# Editing a minibinder against a bacterial phospholipase/carboxylesterase/thioesterase domain-containing protein

Target sequence: MTIDDVKRSALVFSPSNPGDAKLALIFVFHGRGDDSGKFARAVKLHKDWKDAVVVYPRGLRIDTQPPMRGWQGRVGQYADRDLKFTDRLLQRLKTMFDVDPQKTYVAGFSNGGHFTFLLLKERTDSFVAFAVIGALQPDFQSEKSPRPFFFLFGRGEGTQYQDQWVDTVKALARHNQASGEQTDYEDCCTLLYPKPGGAMMVYGLYNAGHVWPNRGNERLLRFFTQASSDIRIAGSGKK

Starting minibinder: MKEYNFFSEKTREKMKEILRKEFPDESDEEVEEMIEELKKIFEEFNIDNPPYDPGYRLYFISDNVPILITAPR

Predicted complex (target, then binder):
């Protein structure tokens, strides 16, 4: 796959015996300095999600010292190579597999989480629901439609991030119009219910540092399944 | 679509040849790292369940043709 004369790749896991139902599709973006193979081995979402096509895209080198693999953080960076790559990969996978457009999801870890925030702004309609793990964006703001959002951060990343974490939760809750009713969600998290026209939000902290959390896969699976199936949980744009 | 049922040593050398052709600007070290990660993915499934079916198929998506790397059984 060539984007602006640069070859790109991804690892894709599909169910061996999918049956008659259309498949969910989920992109999982690795962090800075990682790679699609290493991330797939660490995360193993494809082992936990038996009715989904799970996609681990491979980042290109970014402007770190030394250069590490990662993703663009803003519109225009690297000529939008990663946004273009995501578009073309999504289109190709829809021709390769019988996927359900109401079950197309994206998650990202760390630098891949920052790219997921960018996708929420710039590719709002390409995905039904979004999840970010181990990344903060306290200044998040968008004029685009709200989408169901799952937000996790490690308690062990350091107390210096507490204000940014709080501000990120507030920014996402404001964007999703999810400021009213709330309830416990799993043993980690809080579900914020939206006002009419908004979208649900789940946020929480996990008992680890800057790593993919041990129970992250089961929590993502539950969140994304609920986002696609429950009107009360799904955002205003789902239907 | 090309299919590689097991990550044997013969298959590993074939995958190196394919990846060097697809990514001529990547160093030999980078190609070796890609191959080692694929090998480790396969090996994690052989430990626990003979005869083995991991329940999924693995594709390496690149510019020319999707490459199916794993067998379902």
């Amino acid at each position: 796959m060539t984007i602006d004369d640069v070859k790109r790749s991804a690892l894709v896991f599909s169910p061996s015996n999918p049956g008659d139902a259309k498949l969910a599709l989920i992109f999982v973006f690795h962090g800075r300095g990682d790679d699609s193979g290493k991330f797939a081995r660490a995360v193993k979402l494809h082992k936990d999600w038996k009715d989904a096509v799970v996609v681990y895209p491979r980042g290109l080198r970014i402007d770190t010292q030394p250069p590490m693999r990662g993703w663009q953080g803003r519109v225009g960076q690297y000529a939008d190579r990663d946004l273009k790559f995501t578009d073309r990969l999504l289109q190709r996978l829809k021709t390769m597999f019988d996927v359900d457009p109401q079950k197309t999801y994206v998650a990202g870890f760390s630098n891949g989480g920052h790219f997921t925030f960018l996708l929420l702004k710039e590719r709002t309609d390409s995905f039904v629901a979004f999840a970010v793990i181990g990344a903060l964006q306290p200044d998040f703001q968008s004029e685009k439609s709200p989408r169901p959002f799952f937000f996790l951060f490690g308690r062990g990343e350091g107390t210096q991030y507490q204000d940014q974490w709080v501000d990120t939760v507030k920014a996402l809750a404001r964007h999703n119009q999810a400021s009213g009713e709330q309830t416990d969600y799993e043993d980690c998290c809080t579900l914020l219910y939206p006002k009419p026209g908004g979208a649900m939000m789940v946020y929480g902290l996990y008992n680890a540092g800057h790593v993919w959390p041990n129970r992250g896969n089961e929590r993502l699976l539950r969140f994304f399944t609920q986002a696609s199936s429950d009107i009360r949980i799904a955002g205003s744009g789902k239907k | 679509m090309k299919e590689y049922n097991f990550f044997s040593e013969k298959t590993r050398e074939k995958m190196k040849e394919i990846l060097r052709k697809e990514f001529p600007d990547e160093s030999d070290e980078e190609v070796e790292e890609m191959i080692e990660e694929l090998k480790k993915i396969f090996e994690e499934f052989n430990i626990d369940n003979p005869p083995y079916d991991p329940g999924y198929r693995l594709y390496f998506i690149s510019d020319n043709v999707p490459i199916l790397i794993t067998a379902p059984r």

All structures and effects on binding described here are computed, and none has been tested by experiment.

## L58→F/I61→V

In the starting design, our first template, binder strand residue L58 rests on target L11 and F13. Nearby, I61 pairs its backbone with target A10 and touches V12, R92 and M96. Is L58→F/I61→V predicted to give a stronger binder, a weaker one, or no change?

A stronger one, and it becomes the template. F58 keeps leucine's partners, while V61 retains only A10 and V12. Binder D63 gains a hydrogen bond to the target's R8 backbone, and binder E26 loses its salt bridge to target R58. The strand may sit more comfortably, but neither edit can be credited alone.

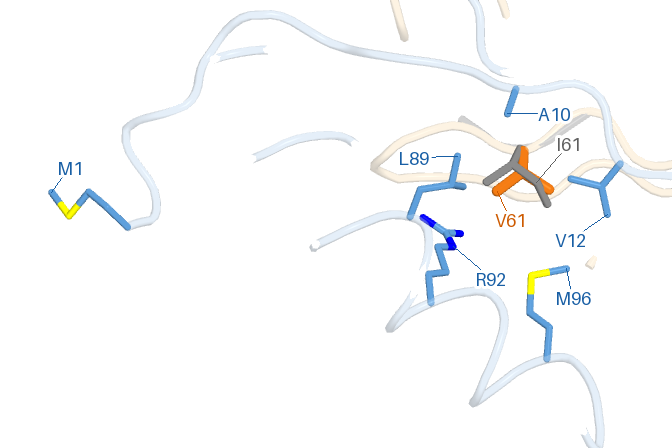
I61→V near target A10, V12, R92 and M96, with the old side chain gray, the new one orange and target residues blue. In every panel, a dashed line is a polar contact in that particular model; the description keeps to bonds found in a majority of the models.

## Y56→A

On the same strand, binder Y56 lies against target F13, H46 and K47, and its backbone hydrogen-bonds to S16. Is it true that Y56→A would impair recognition?

True: predicted recognition is severely impaired, and the template stays. The model cannot place this variant reliably. Alanine is probably too short to replace the ring's contacts.

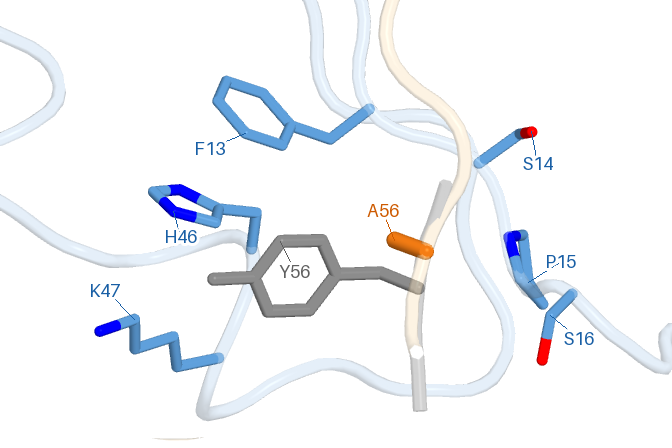
Y56→A near target F13, S16, H46 and K47.

## Y56→Q/P66→I

This step revisits binder Y56, beside target F13, H46 and K47, and also edits P66, which touches target M96 from the next strand. Does Y56→Q/P66→I make the binder bind better?

Yes, predicted binding goes up, and this is the new template. Q56 keeps the S16 bond, hydrogen-bonds to the target's H46 backbone and reaches K50. I66 covers target R92 as well as M96. Glutamine's polar reach and isoleucine's larger nonpolar surface could each contribute. Position 56 evidently does not require a ring.

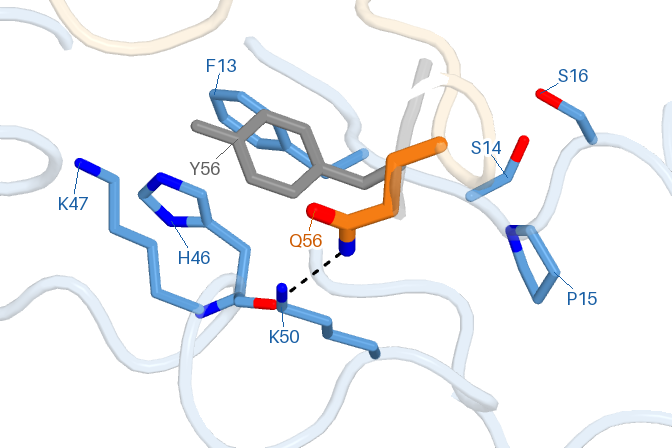
Y56→Q near target F13, S16, H46 and K50.

## V65→A

Binder strand residue V65 only grazes target R92. Would V65→A hurt the binder's grip?

Yes, it is predicted to weaken binding, so valine stays. A65 still grazes R92, while binder E22 and E26 lose contact with target K7 and R58, respectively. Local contacts do not explain the loss; valine may help by favoring the strand's shape.

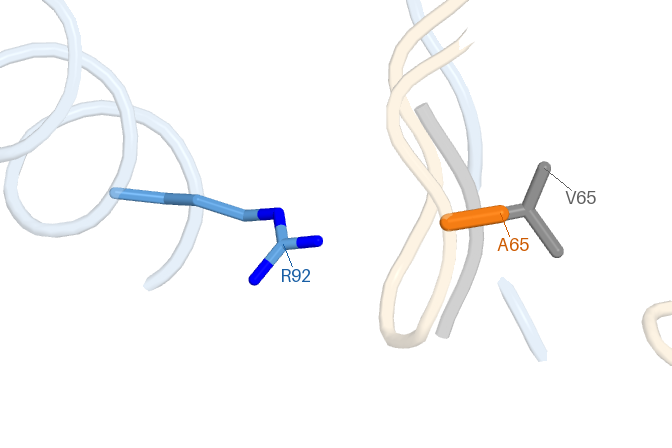
V65→A near target R92.

## E37→L/E44→K

On the binder's second helix, E37 contacts target K38 and forms a salt bridge with R41, while E44 bridges to target R41 and K44. Where does E37→L/E44→K belong: stronger, weaker or unchanged?

Much weaker in the prediction, and it is dropped. L37 still touches target K38, but the new lysine finds no lasting partner, and the salt bridges at both positions disappear. Removing one acid and reversing another probably suits this positive patch poorly.

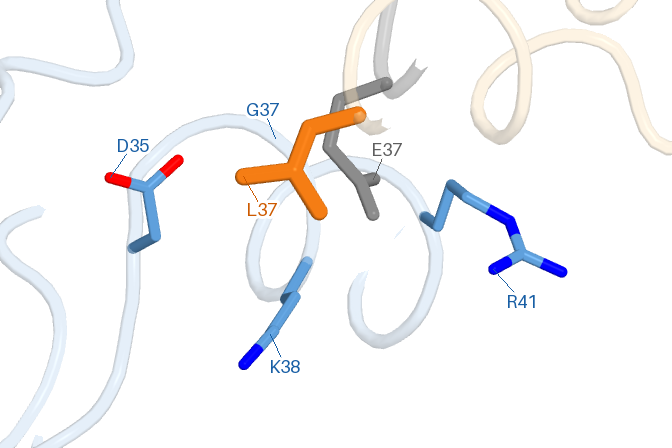
E37→L near target G37, K38 and R41.

## S62→Y

At the end of the binder's pairing strand, S62 touches target S9 and its backbone hydrogen-bonds to R92. Is it true that S62→Y would impair recognition?

True, and the predicted damage is large, so serine stays. Y62 lies against target K7 and S9, the R92 bond goes, and the binder shifts, with its E26 losing target R58 and R61. The ring may be too bulky for the original arrangement.

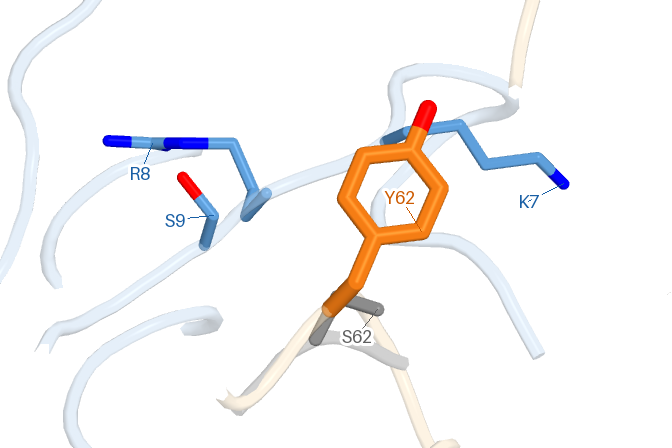
S62→Y near target K7, R8 and S9.

## R57→N

Binder R57 pairs its backbone with target S14 and touches S16. Does R57→N improve binding?

No, predicted binding stays about the same, and the template is retained. N57 keeps both contacts, though binder Q56 loses its bond to target S16. Backbone pairing seems to matter more here than the side chain's charge.

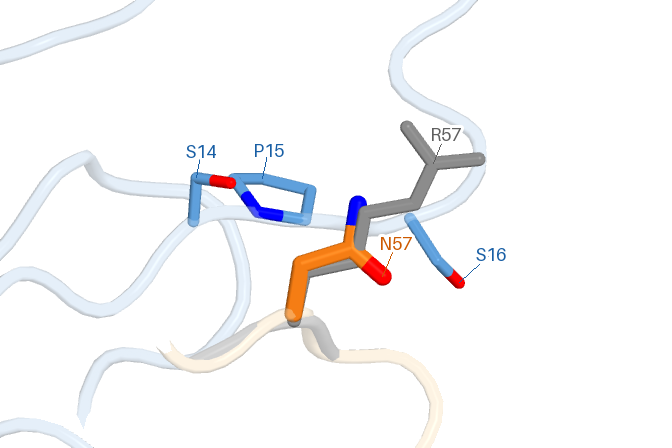
R57→N near target S14, P15 and S16.

## D63→Y/N64→Y

Binder loop residue D63 touches target K7, hydrogen-bonds to the R8 backbone and forms a salt bridge with R88. Its neighbor N64 only brushes target K7 and R92. Would D63→Y/N64→Y hurt the grip?

Yes, predicted binding falls sharply, and both edits are discarded. No dependable complex emerges. Losing aspartate's charge and crowding the turn with rings are both plausible causes.

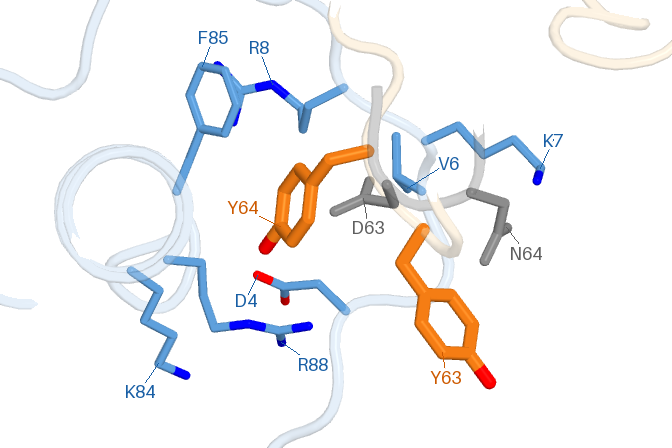
D63→Y/N64→Y near target K7, R8 and R88.

## R57→N/F58→L

Binder R57 contacts target S14 and S16, and F58 rests on target L11 and F13. Is R57→N/F58→L expected to strengthen binding, weaken it, or leave it alone?

Predicted binding hardly changes, and the template stands. N57 behaves as before, and L58 touches only F13. Since R57→N alone is also neutral, either hydrophobic residue appears adequate at position 58.

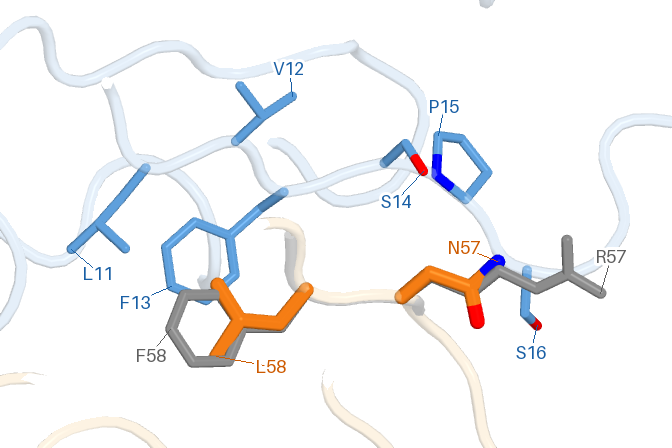
R57→N/F58→L near target L11, F13, S14 and S16.

## D25→N

D25 sits in the loop between the binder's first and second helices, with no persistent target contact. Is it true that D25→N would impair recognition?

Not true: predicted recognition improves, and this variant becomes the template. N25 has no steady partner either, so contacts cannot explain the gain. Removing a charge might help this acidic loop settle.

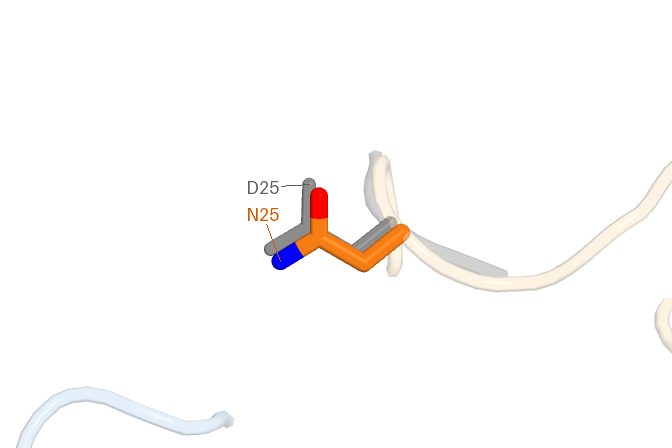
D25→N, with no target residue close enough to be drawn.

## K21→R/E26→D

K21, on the binder's first helix, makes no lasting target contact, whereas loop residue E26 forms salt bridges with target R58, R61 and R69. Does K21→R/E26→D give better binding?

No, it is predicted to bind worse and is set aside. R21 remains unengaged, D26 reaches only target R58, and binder E30 and M34 lose that arginine. Aspartate's shorter reach is a likely cause, though this step does not isolate it.

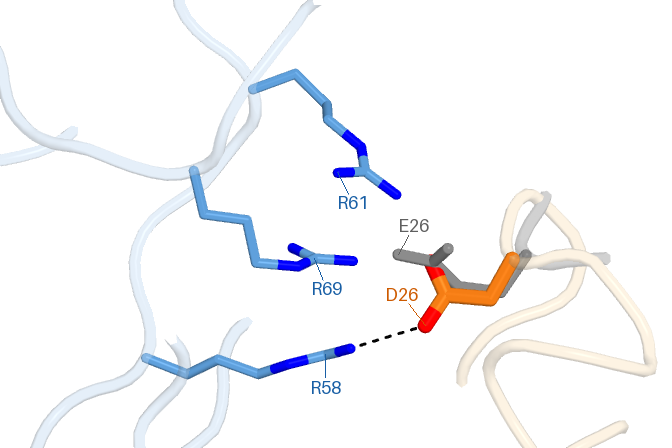
E26→D near target R58, R61 and R69.

## E26→D/K40→L

Binder E26 bridges to the target's arginine cluster, while helix residue K40 lies against target R41, putting like charges together. Would E26→D/K40→L hurt the grip?

No, predicted binding holds roughly steady, and the template is unchanged. D26 loses its target contacts, but binder E33 picks up target R61 and R69, and L40 rests against target K38 and R41. Relieving the repulsion may offset the shorter acid.

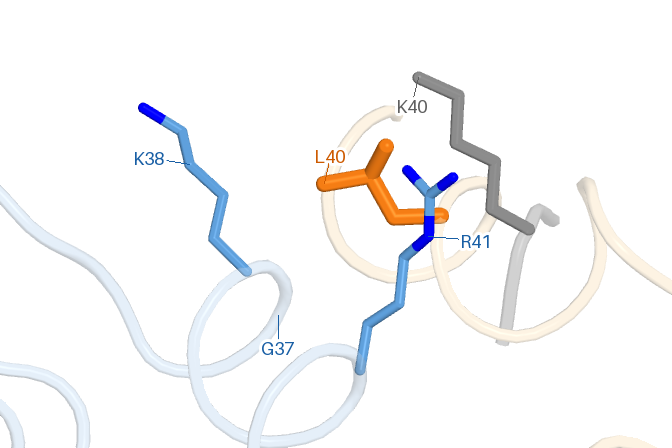
K40→L near target G37, K38 and R41.

## E26→D/G55→L

Alongside binder E26, with its arginine partners, this step edits G55, whose backbone hydrogen-bonds to target S16 just before the pairing strand. Is E26→D/G55→L a stronger, weaker or equivalent binder?

A far weaker one by prediction, so it is not kept. Its position on the target becomes uncertain. The other E26→D variants fare less badly, which casts suspicion on leucine: the loop may need glycine's small size or backbone freedom.

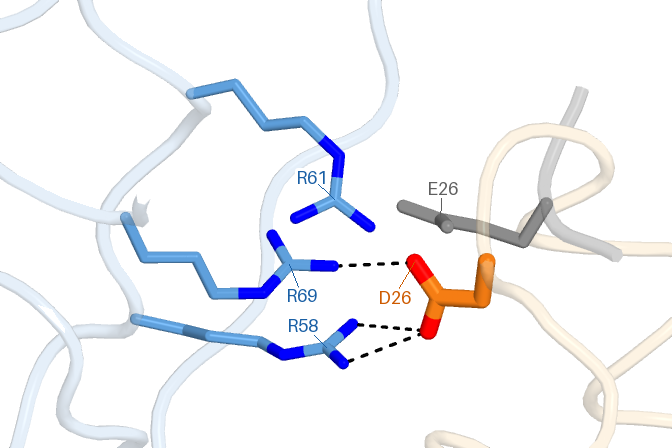
E26→D near target R58, R61 and R69.

## E37→W/I41→M

Binder helix residue E37 touches target G37 and K38 and bridges to R41. One turn along, I41 sits against target F13, G37 and R41. Is it true that E37→W/I41→M would impair recognition?

True, predicted recognition suffers, and the template stays. W37 covers the same target residues without the salt bridge, and M41 loses G37. Added bulk may be a poor substitute for charge pairing, although methionine could share the blame.

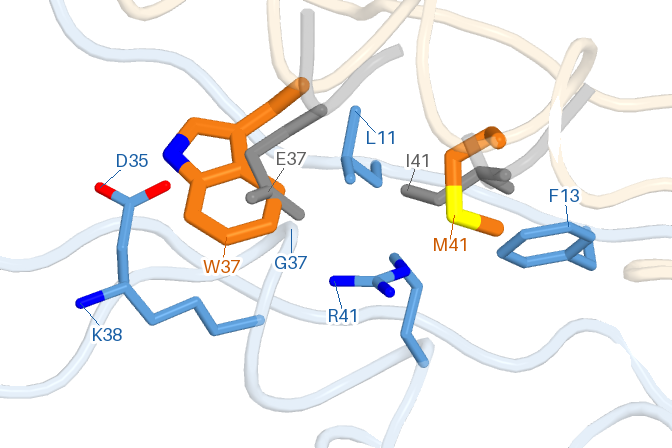
E37→W/I41→M near target F13, G37, K38 and R41.

## F23→H

Binder loop residue F23 lies across target K7, R8 and S9. Does F23→H improve binding?

No, predicted binding is worse, so phenylalanine remains. H23 touches target R8 and hydrogen-bonds to S9, but it loses its packing against K7, as do binder E22 and D63. The new bond apparently does not repay the lost nonpolar contact.

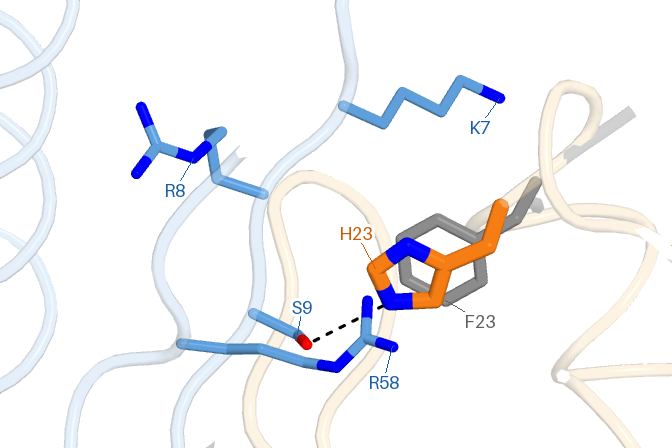
F23→H near target K7, R8 and S9.

## Y59→A/V65→F

In the middle of the pairing strand, binder Y59 bonds to the target's V12 backbone and nestles against V12, M96 and F97. Binder V65 just reaches target R92. Would Y59→A/V65→F hurt the grip?

Yes, it greatly weakens predicted binding and is dropped. The model finds no reliable placement. Stripping the ring from a hydrophobic patch is a likely cause, but F65 may also disturb the binder's sheet.

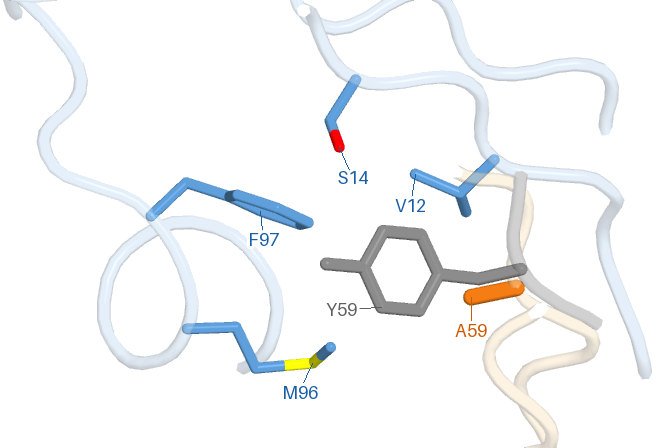
Y59→A near target V12, M96 and F97.

## E30→D/S62→D

Binder helix residue E30 forms salt bridges with target R58, R61 and R69, while S62 contacts target S9 and R92. Does E30→D/S62→D come out stronger, weaker or the same?

Far weaker in the prediction, leaving the template in place. No trustworthy arrangement is found. D30 may fall short of the arginines, and D62 may fit poorly where serine sits; their effects cannot be separated.

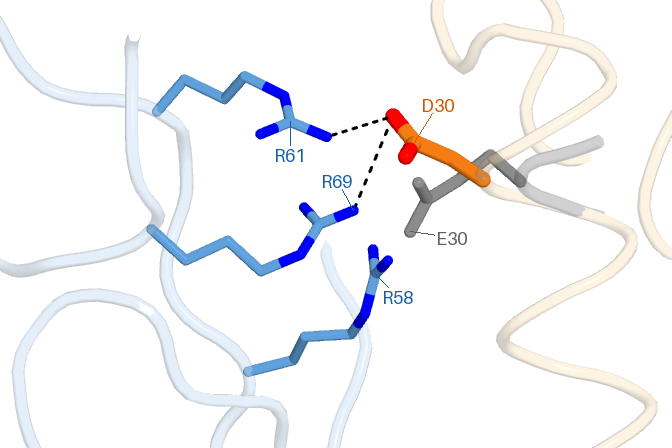
E30→D near target R58, R61 and R69.

## E26→D

Here binder E26, which bridges to target R58, R61 and R69, is edited alone. Is it true that E26→D would impair recognition?

True, predicted recognition is impaired, and glutamate stays. D26 only skims target R58, and binder E30 loses its bridge to that residue. With the charge unchanged, reach is the likely issue. This also suggests that K40→L compensates in the earlier pairing, although it is never tried alone.

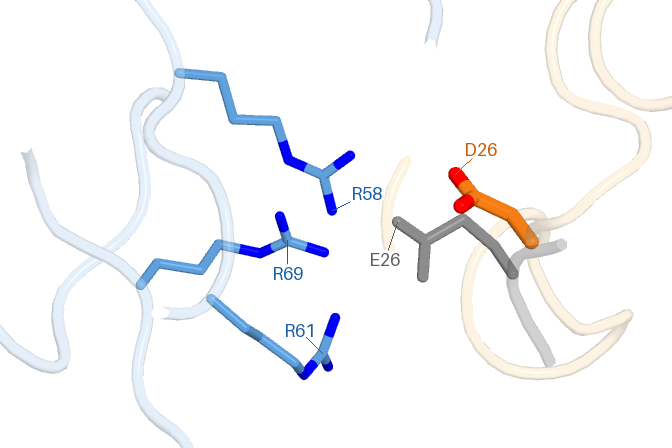
E26→D near target R58, R61 and R69.

## What the target wants from a binder

The best design carries D25→N/Y56→Q/L58→F/I61→V/P66→I and is predicted to bind far better than the start.

Final sequence: MKEYNFFSEKTREKMKEILRKEFPNESDEEVEEMIEELKKIFEEFNIDNPPYDPGQRFYFVSDNVIILITAPR

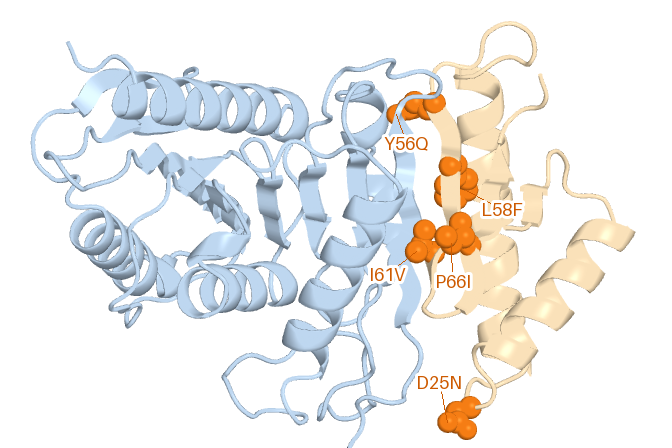
The whole final complex, with the target pale blue, the binder pale orange and side chains that differ from the start as orange spheres.

The predictions favor a binder strand that pairs with the target's strand, through backbone bonds from binder positions 55, 57, 59 and 61 to target S16, S14, V12 and A10. Hydrophobic side chains flank this pairing: binder I41, F60 and phenylalanine or leucine at 58 face target L11 and F13, while Y59, V61 and I66 face the patch around V12, M96 and F97. Position 56 accepts tyrosine or glutamine, and 57 tolerates asparagine.

Around this core, the predictions favor acids facing the target's positive residues: binder E26 and E30 at R58, R61 and R69, E37 and E44 at R41 and K44, and D63 at R88. They also favor phenylalanine at 23 and, for reasons the contacts leave open, asparagine at 25 and valine at 65.

The single edits to avoid are alanine at 56 or 65, histidine at 23, aspartate at 26 and tyrosine at 62. Paired edits also suggest, less directly, keeping G55 small, Y59 large and the acids at 30, 37, 44 and 63 intact.